Engineer: The target is a bacterial KANL3/Tex30 alpha/beta hydrolase-like domain-containing protein.

Target sequence: MNTFILPGYSSSNKEWLEQCSTSISVDGFIRPVYWDHWKDEKEIFDAKEKANLIARHSKGDKVNIIAKSIGTIVASLVINQIPDQINKVIFCGIPLNDINSLEKKIILDSIAKIDKAKIICLQNNKDPHGDESQVKDFLSDSIEIKIKEADNHSYNYFKDFNDFLNS

Starting minibinder: SEVWTSENYKVRLAGIEDGTARFFIFADPDGDEADSEPLIFSVPVSDMDAFIDDVLALPPDDLF

Folding the sequences together gives this model.
């Protein structure tokens, strides 16, 4: 079992990534994914390239994913490549205000490829990158959405992550 | 904390809680851990020695 943790774009997400990876208690490898542009500002973020690397590192084993913000695009590309390997997926703060129609379609296609019981969305109701009404309209009743009372994009819900991954 | 190394990997015991041992695994055994991006692995304490031996025997690029 490999549990991949896919953070948001900015280097400030390194703290969240490290806190998340040390707070999760699941069997097997926990694989925090650090973006290359955090070390080298010349690196361009390529979601397909990152998804290909993650799929290769899974080595045919079962996969959990915890994905925040732009990490949800990478997660969706992974799900689309290896749907039969997916065990459980957590989406946090899908950045609906920041992504285009193609990226939105990639997310919806990924959700359609796995059992809806395997995936959950955690959503701060006043998230500036996409609020409760936007995410509910986008996902409809396709998967479970857990609404949190917050106006930020932080998603430090590590107990909820553990509860879902170990359910 | 305790550390084991091979030519390819370094394994550090991060701690033991409720009969479970947690490890950090680094791709560069000679590298600075503060600049590193480790993997995390958890096993029952009874499996620690076998796990450490298995990781130290892995070829380069198997984990990263």
């Amino acid at each position: 079992m490999n549990t991949f943790i896919l953070p948001g774009y900015s280097s400030s997400n390194k703290e969240w990534l490290e806190q998340c990876s040390t707070s999760i208690s699941v069997d097997g490898f926990i694989r925090p994914v650090y973006w290359d542009h955090w070390k080298d500002e010349k690196e361009i973020f390529d979601a397909k390239e990152k998804a290909n690397l993650i799929a290769r590192h899974s080595k045919g084993d079962k996969v959990n994913i915890i994905a925040k913000s732009i990490g949800t695009i990478v997660a969706s590309l992974v799900i689309n490549q290896i749907p039969d390997q997916i065990n459980k997926v957590i989406f946090c703060g899908i950045p609906l205000n920041d992504i285009n129609s193609l990226e939105k379609k990639i997310i919806l296609d990924s959700i359609a490829k796995i059992d809806k019981a395997k995936i959950i969305c955690l959503q701060n109701n006043k998230d500036p990158h996409g609020d409760e009404s936007q995410v509910k309209d986008f996902l409809s009743d396709s998967i479970e959405i857990k609404i949190k009372e917050a106006d930020n994009h932080s998603y430090n819900y590590f107990k909820d992550f553990n509860d879902f991954l170990n359910s | 904390s305790e550390v084991w190394t091979s030519e390819n990997y370094k394994v550090r015991l991060a701690g033991i809680e409720d009969g479970t041992a947690r490890f950090f695994i680094f791709a560069d055994p000679d590298g600075d851990e503060a600049d590193s991006e480790p993997l995390i692995f958890s096993v029952p304490v009874s499996d620690m020695d076998a796990f450490i031996d298995d990781v130290l025997a892995l070829p380069p690029d198997d984990l990263f």

Analyst: All structures and effects on binding here come from computational prediction, not from laboratory measurement.

Engineer: In the binder's fourth strand, L39 rests against target R31, while I40 packs on target S21, T22 and I30 and pairs backbones with I30. What do L39->W and I40->L do?

Analyst: Together they are predicted to be severely damaging. The mutant has no reliable bound pose. Tryptophan's bulk or leucine's different branching may disturb the strand pairing, but their effects can't be separated.

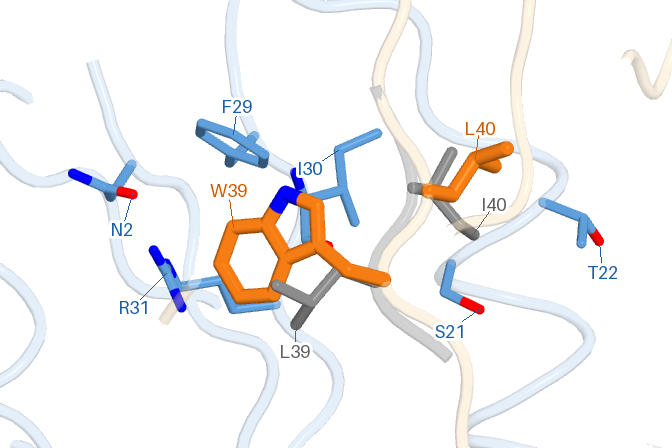
L39->W and I40->L overlaid on the parent's pose near target S21, T22, I30 and R31, with old side chains gray, new ones orange and target residues blue. Only one of the repeated predictions is pictured each time, with dashes for its possible hydrogen bonds; the text counts only contacts that most of the models share.

Engineer: The binder's loop residue E37 lies against target Y34 and K39, forming a salt bridge with the lysine. How about E37->L?

Analyst: That change alone is predicted to be highly damaging, leaving no dependable placement on the target. Leucine cannot pair with lysine's positive charge, which probably contributes.

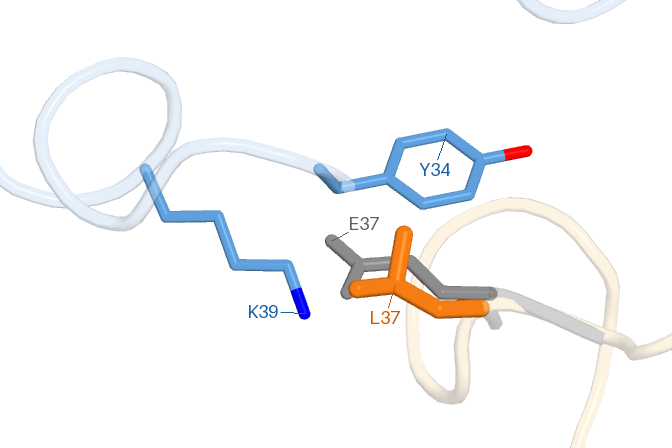
E37->L overlaid on the parent's pose beside target Y34 and K39.

Engineer: Binder V43, in the fourth strand, has no consistent contact with the target. What happens with V43->L?

Analyst: It is predicted to be advantageous, and this mutant becomes the parent sequence. Leucine makes no consistent contact either, but neighboring binder S42 gains a backbone hydrogen bond with target G28. The benefit may be indirect, through how the strand settles.

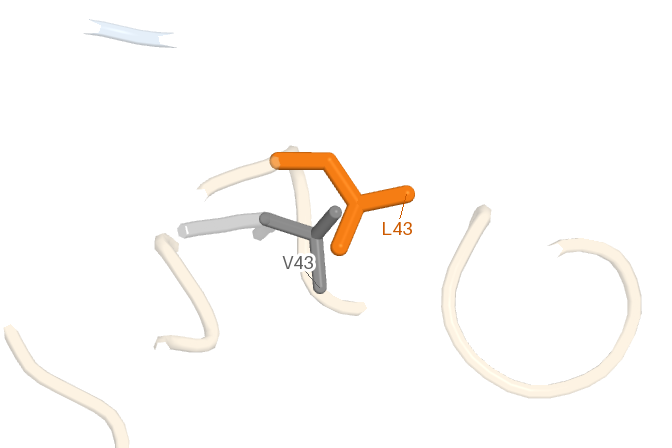
V43->L, with no target residue close enough to be drawn.

Engineer: What about E37->I, I40->S and F64->A? Binder E37 meets target Y34 and K39, I40 packs on target S21, T22 and I30, and the terminal F64 grazes target H57.

Analyst: The combination is predicted to be very damaging, and no convincing complex emerges. It removes both a charged partner and hydrophobic bulk, so several causes are plausible.

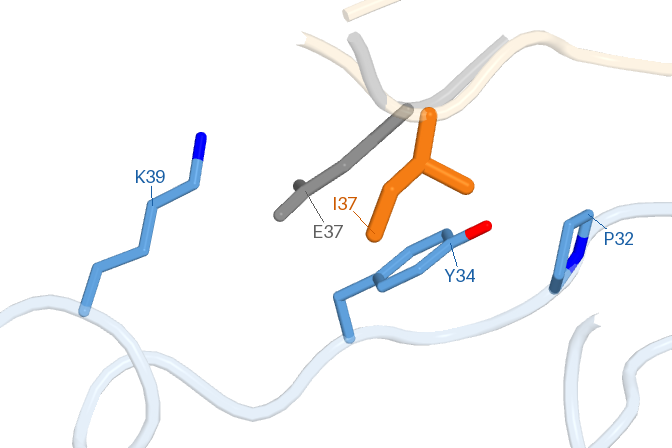
E37->I overlaid on the parent's pose near target P32, Y34 and K39.

Engineer: The binder's loop residue P38 only brushes target P32, and its strand residue F41 lies on target G28 and F29. How do P38->F and F41->Y fare?

Analyst: This pair is predicted to be advantageous, so both enter the parent sequence. F38 spreads across target E18, S21, T22 and P32, while Y41 keeps the old contacts. Binder D62 loses a backbone hydrogen bond to target K59. The ring covering a helix face that proline left open is an appealing explanation, though neither change appears alone.

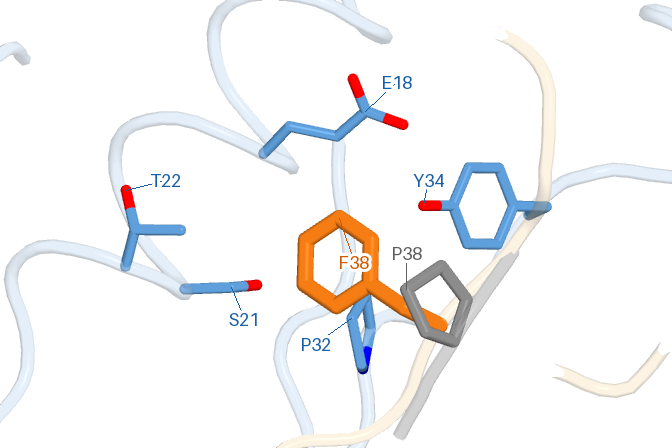
P38->F among target E18, S21, T22, P32 and Y34.

Engineer: Suppose binder E37, with its contact to target Y34 and salt bridge to target K39, is shortened by E37->D?

Analyst: Even that is predicted to be damaging. Aspartate keeps both interactions, but binder F38 loses touch with target T22. The shorter side chain may pull the loop out of place to reach the lysine, suggesting that length matters alongside charge.

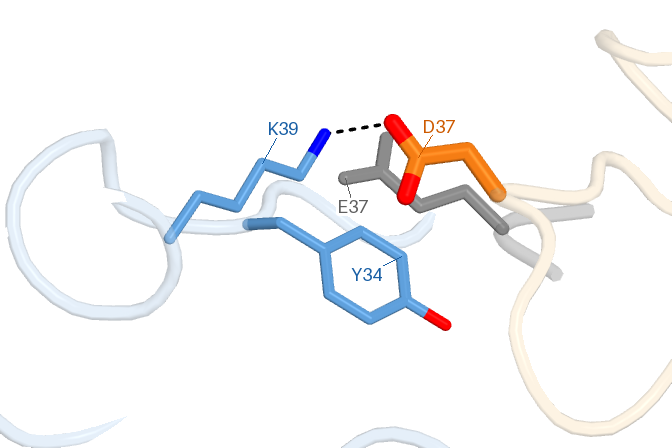
E37->D beside target Y34 and K39.

Engineer: And E37->D with Y41->F? In the parent sequence, E37 meets target Y34 and K39, and Y41 covers target G28 and F29.

Analyst: This mutant is also predicted to be damaging. Both positions keep their partners, so the contacts don't explain it. Since aspartate is unfavorable by itself, this says little about the tyrosine's hydroxyl.

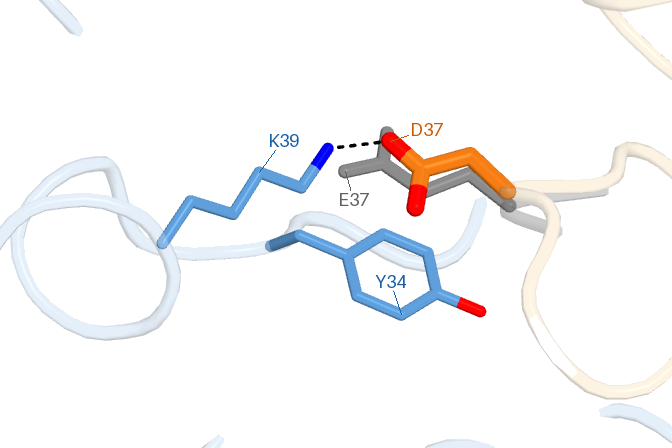
E37->D with target Y34 and K39.

Engineer: Consider E37->R, F38->M and Y41->K. These replace the binder's acid facing target K39, its ring on target E18, S21, T22 and P32, and its ring on target G28 and F29.

Analyst: The set is predicted to be damaging. R37 still touches Y34 but has no salt bridge, M38 makes only glancing contacts, and K41 stays on G28 and F29. Binder L39 slips off target F29. Elsewhere, binder R22 packs on target T22, and binder A34 and D35 gain backbone hydrogen bonds to target K14 and K39, respectively. Those gains apparently don't offset the lost charge pairing and packing.

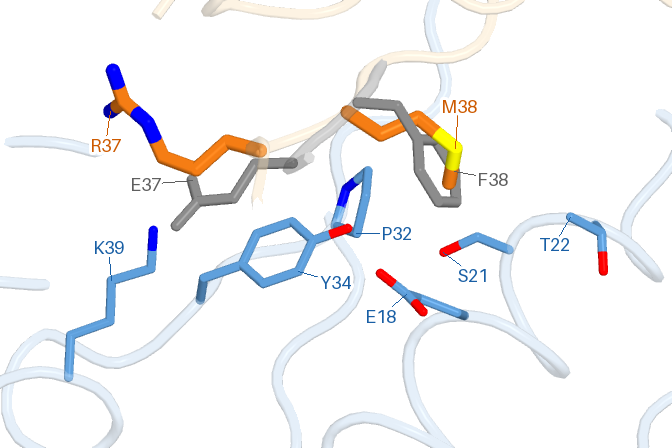
F38->M and E37->R near target E18, S21, T22, P32, Y34 and K39.

Engineer: What does E37->M do to the binder's hold on target Y34 and K39?

Analyst: It is predicted to be strongly damaging. Methionine still reaches Y34, but the salt bridge is gone and binder F38 leaves target S21 and P32. A long, flexible side chain seems insufficient without the charge, which may also steady the neighboring ring.

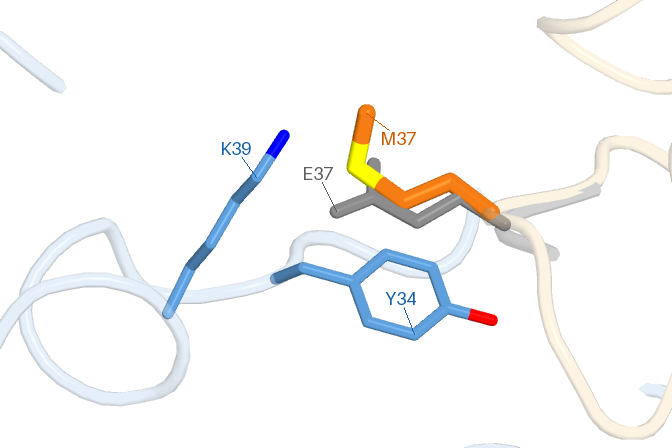
E37->M beside target Y34 and K39.

Engineer: How about I25->M, D35->N and S42->Q? Binder I25, in the third strand, skims target F29, D35 in the loop grazes target K14, and S42 pairs backbones with target G28.

Analyst: These are predicted to be advantageous, and all three join the parent sequence. Q42 keeps the backbone pairing, lies along target S25, V26 and D27, and hydrogen-bonds to S25 and D27. M25 packs more fully on F29, although binder L39 loses that contact, and N35 has no steady partner. Glutamine's reach and amide seem suited to this polar loop, but the credit belongs to the group.

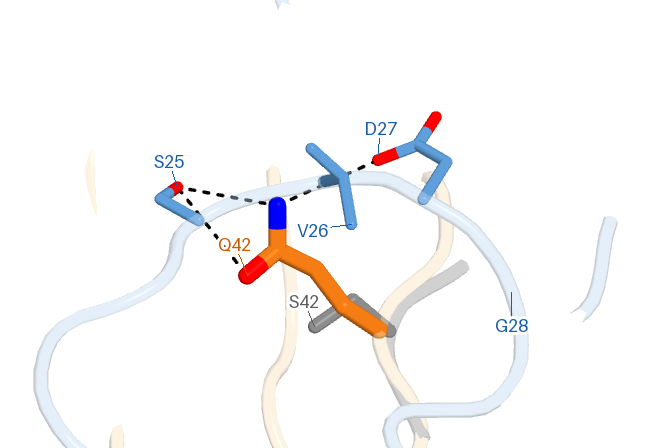
S42->Q alongside target S25, V26, D27 and G28.

Engineer: Binder R22, in the third strand, hydrogen-bonds to the backbone of target S21, T22 and I24. What comes of R22->Q?

Analyst: The change is predicted to be damaging. Glutamine merely brushes T22, and binder F38 loses target S21. Binder Q42 shifts from target S25 to the backbone of I24 and V26, while binder E37 adds packing on target K39. Arginine probably suits the exposed carbonyls at the end of this target helix, offering length, positive charge and hydrogen-bond donors.

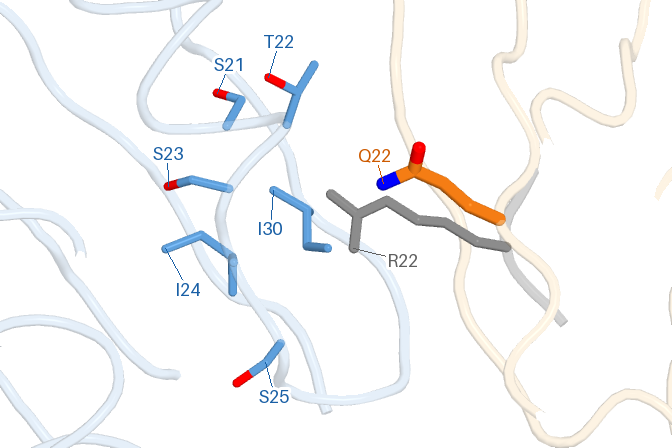
R22->Q near target S21, T22, I24 and S25.

Engineer: What if E37->K accompanies Q42->Y? Binder E37 engages target Y34 and K39, and Q42 runs along target S25 through G28.

Analyst: The pairing is predicted to be severely damaging, with no trustworthy bound arrangement. A lysine facing target K39 could be repelled, and tyrosine may fit the loop poorly, but neither effect is isolated.

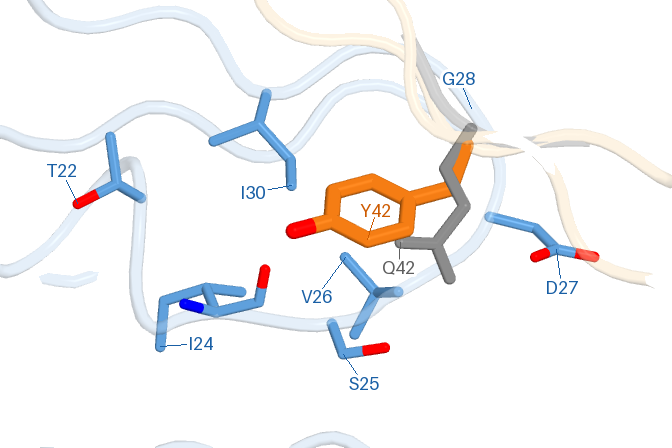
Q42->Y overlaid on the parent's pose near target I24, S25, V26, D27 and G28.

Engineer: Take Y41->H and Q42->F. Binder Y41 sits on target G28 and F29, and Q42 hydrogen-bonds to target S25, D27 and G28.

Analyst: They are predicted to be very damaging. H41 keeps the same neighbors, and F42 packs on target I24, S25, V26 and I30 while retaining the backbone pairing. However, the hydrogen bonds to S25 and D27 vanish, as do those from binder R22 to target S21 and I24. The phenyl ring may crowd the arginine, though histidine could contribute too.

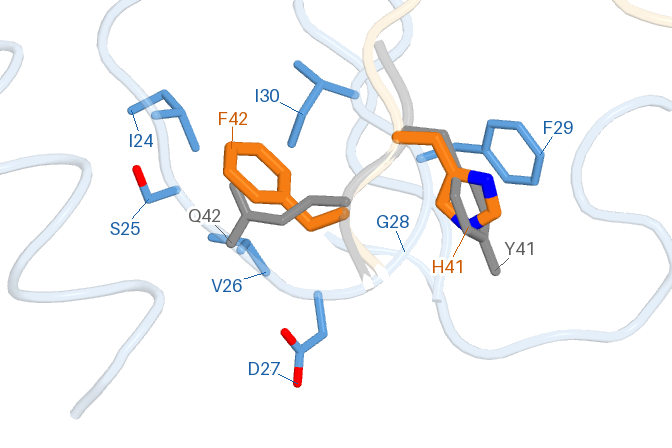
Q42->F and Y41->H along target I24 through I30.

Engineer: What about R22->H with L63->V? Binder R22 bonds to the backbone of target S21, T22 and I24. L63, in the binder's tail, packs on target F29 and makes a backbone hydrogen bond to target R31.

Analyst: This mutant is predicted to be highly damaging. V63 preserves both interactions, but H22 has no lasting target contact. Binder E37, F38 and Q42 rearrange as they do with R22->Q. That resemblance points toward the missing arginine, without ruling out a cost from valine.

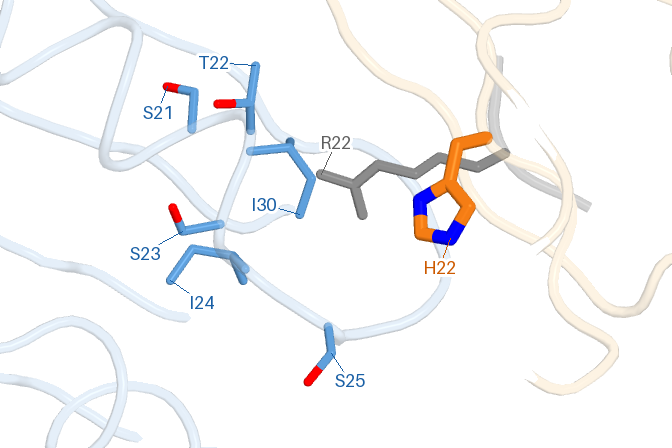
R22->H near target S21, T22, I24 and S25.

Engineer: Binder F38 covers target E18, S21, T22 and P32, and Q42 follows the target loop from S25 to G28. How do F38->L and Q42->I turn out?

Analyst: They are predicted to be damaging. L38 gives up that packing and makes only a backbone hydrogen bond to target Y34. I42 packs on the loop and target I30 and still pairs with G28, but its side chain cannot hydrogen-bond. Binder R22 trades target S21 and T22 for S25, and binder L39 regains target F29. Lost ring coverage and lost polar contacts may both matter.

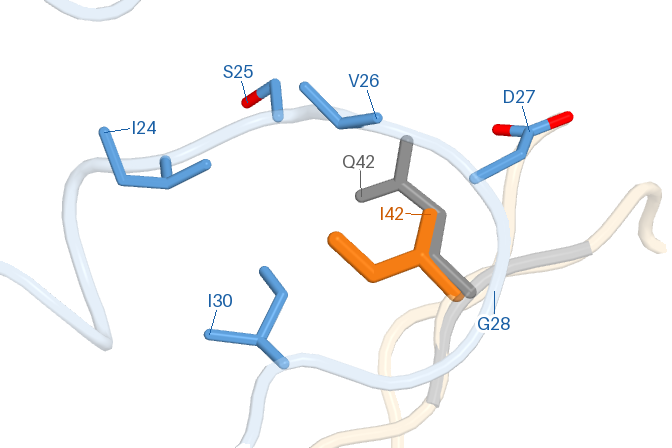
Q42->I beside target S25, V26, D27, G28 and I30.

Engineer: And I40->V, L43->M and F64->L? Binder I40 packs on target S21, T22 and I30, while L43 and F64 lightly touch target D27 and H57, respectively.

Analyst: The trio is predicted to be strongly damaging. V40 keeps its packing and backbone pairing with I30 but no longer reaches S21 or T22. M43 still grazes D27, and L64 has no regular partner. Also lost are the binder's R22 bond to target S21, F38 packing on target P32 and D62 salt bridge with target K59. The smaller valine may loosen the middle of the interface, though the other changes could share responsibility.

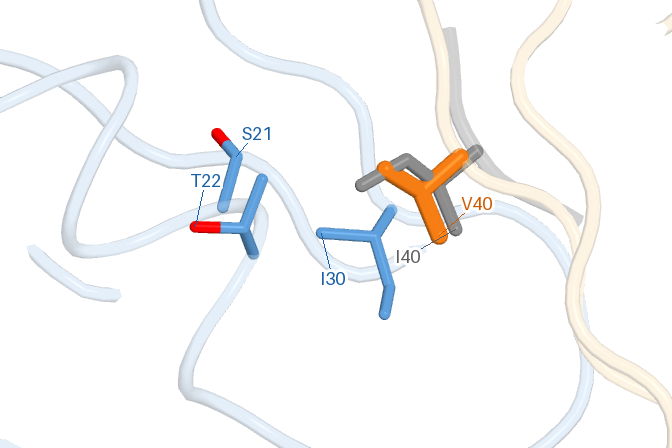
I40->V near target S21, T22 and I30.

Engineer: Which design is best overall?

Analyst: It carries I25->M, D35->N, P38->F, F41->Y, S42->Q and V43->L. It is predicted to bind far better than the starting design, with a confidently modelled interface.

Final sequence: SEVWTSENYKVRLAGIEDGTARFFMFADPDGDEANSEFLIYQLPVSDMDAFIDDVLALPPDDLF

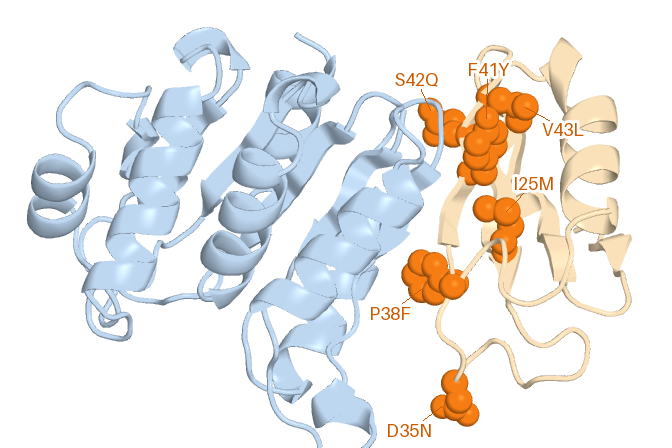
The whole final complex, with the target pale blue, the binder pale orange and side chains that differ from the start as orange spheres.

Engineer: What does this target want from a binder?

Analyst: The predictions favor a strand that pairs backbones with target G28 and I30 through binder positions 42 and 40, supported by well-matched side chains. The clearest preferences, from single changes, are glutamate at 37 for target K39 and Y34, arginine at 22 for the backbone around target T22, and leucine over valine at 43, despite its minimal contact.

Combined changes suggest phenylalanine at 38 and isoleucine at 40 against the helix bearing target S21 and T22, and glutamine at 42 for target S25 and D27. In the final model, binder M25, Y41 and L63 surround target F29. Binder F24 rests on target T22, L39 rests on target R31, and D62 pairs with target K59.

The predictions argue against shortening, neutralizing or reversing the acid at 37, and against shorter replacements for arginine at 22. Less conclusively, they disfavor smaller side chains at 38 and 40, and hydrophobic or aromatic replacements for glutamine at 42.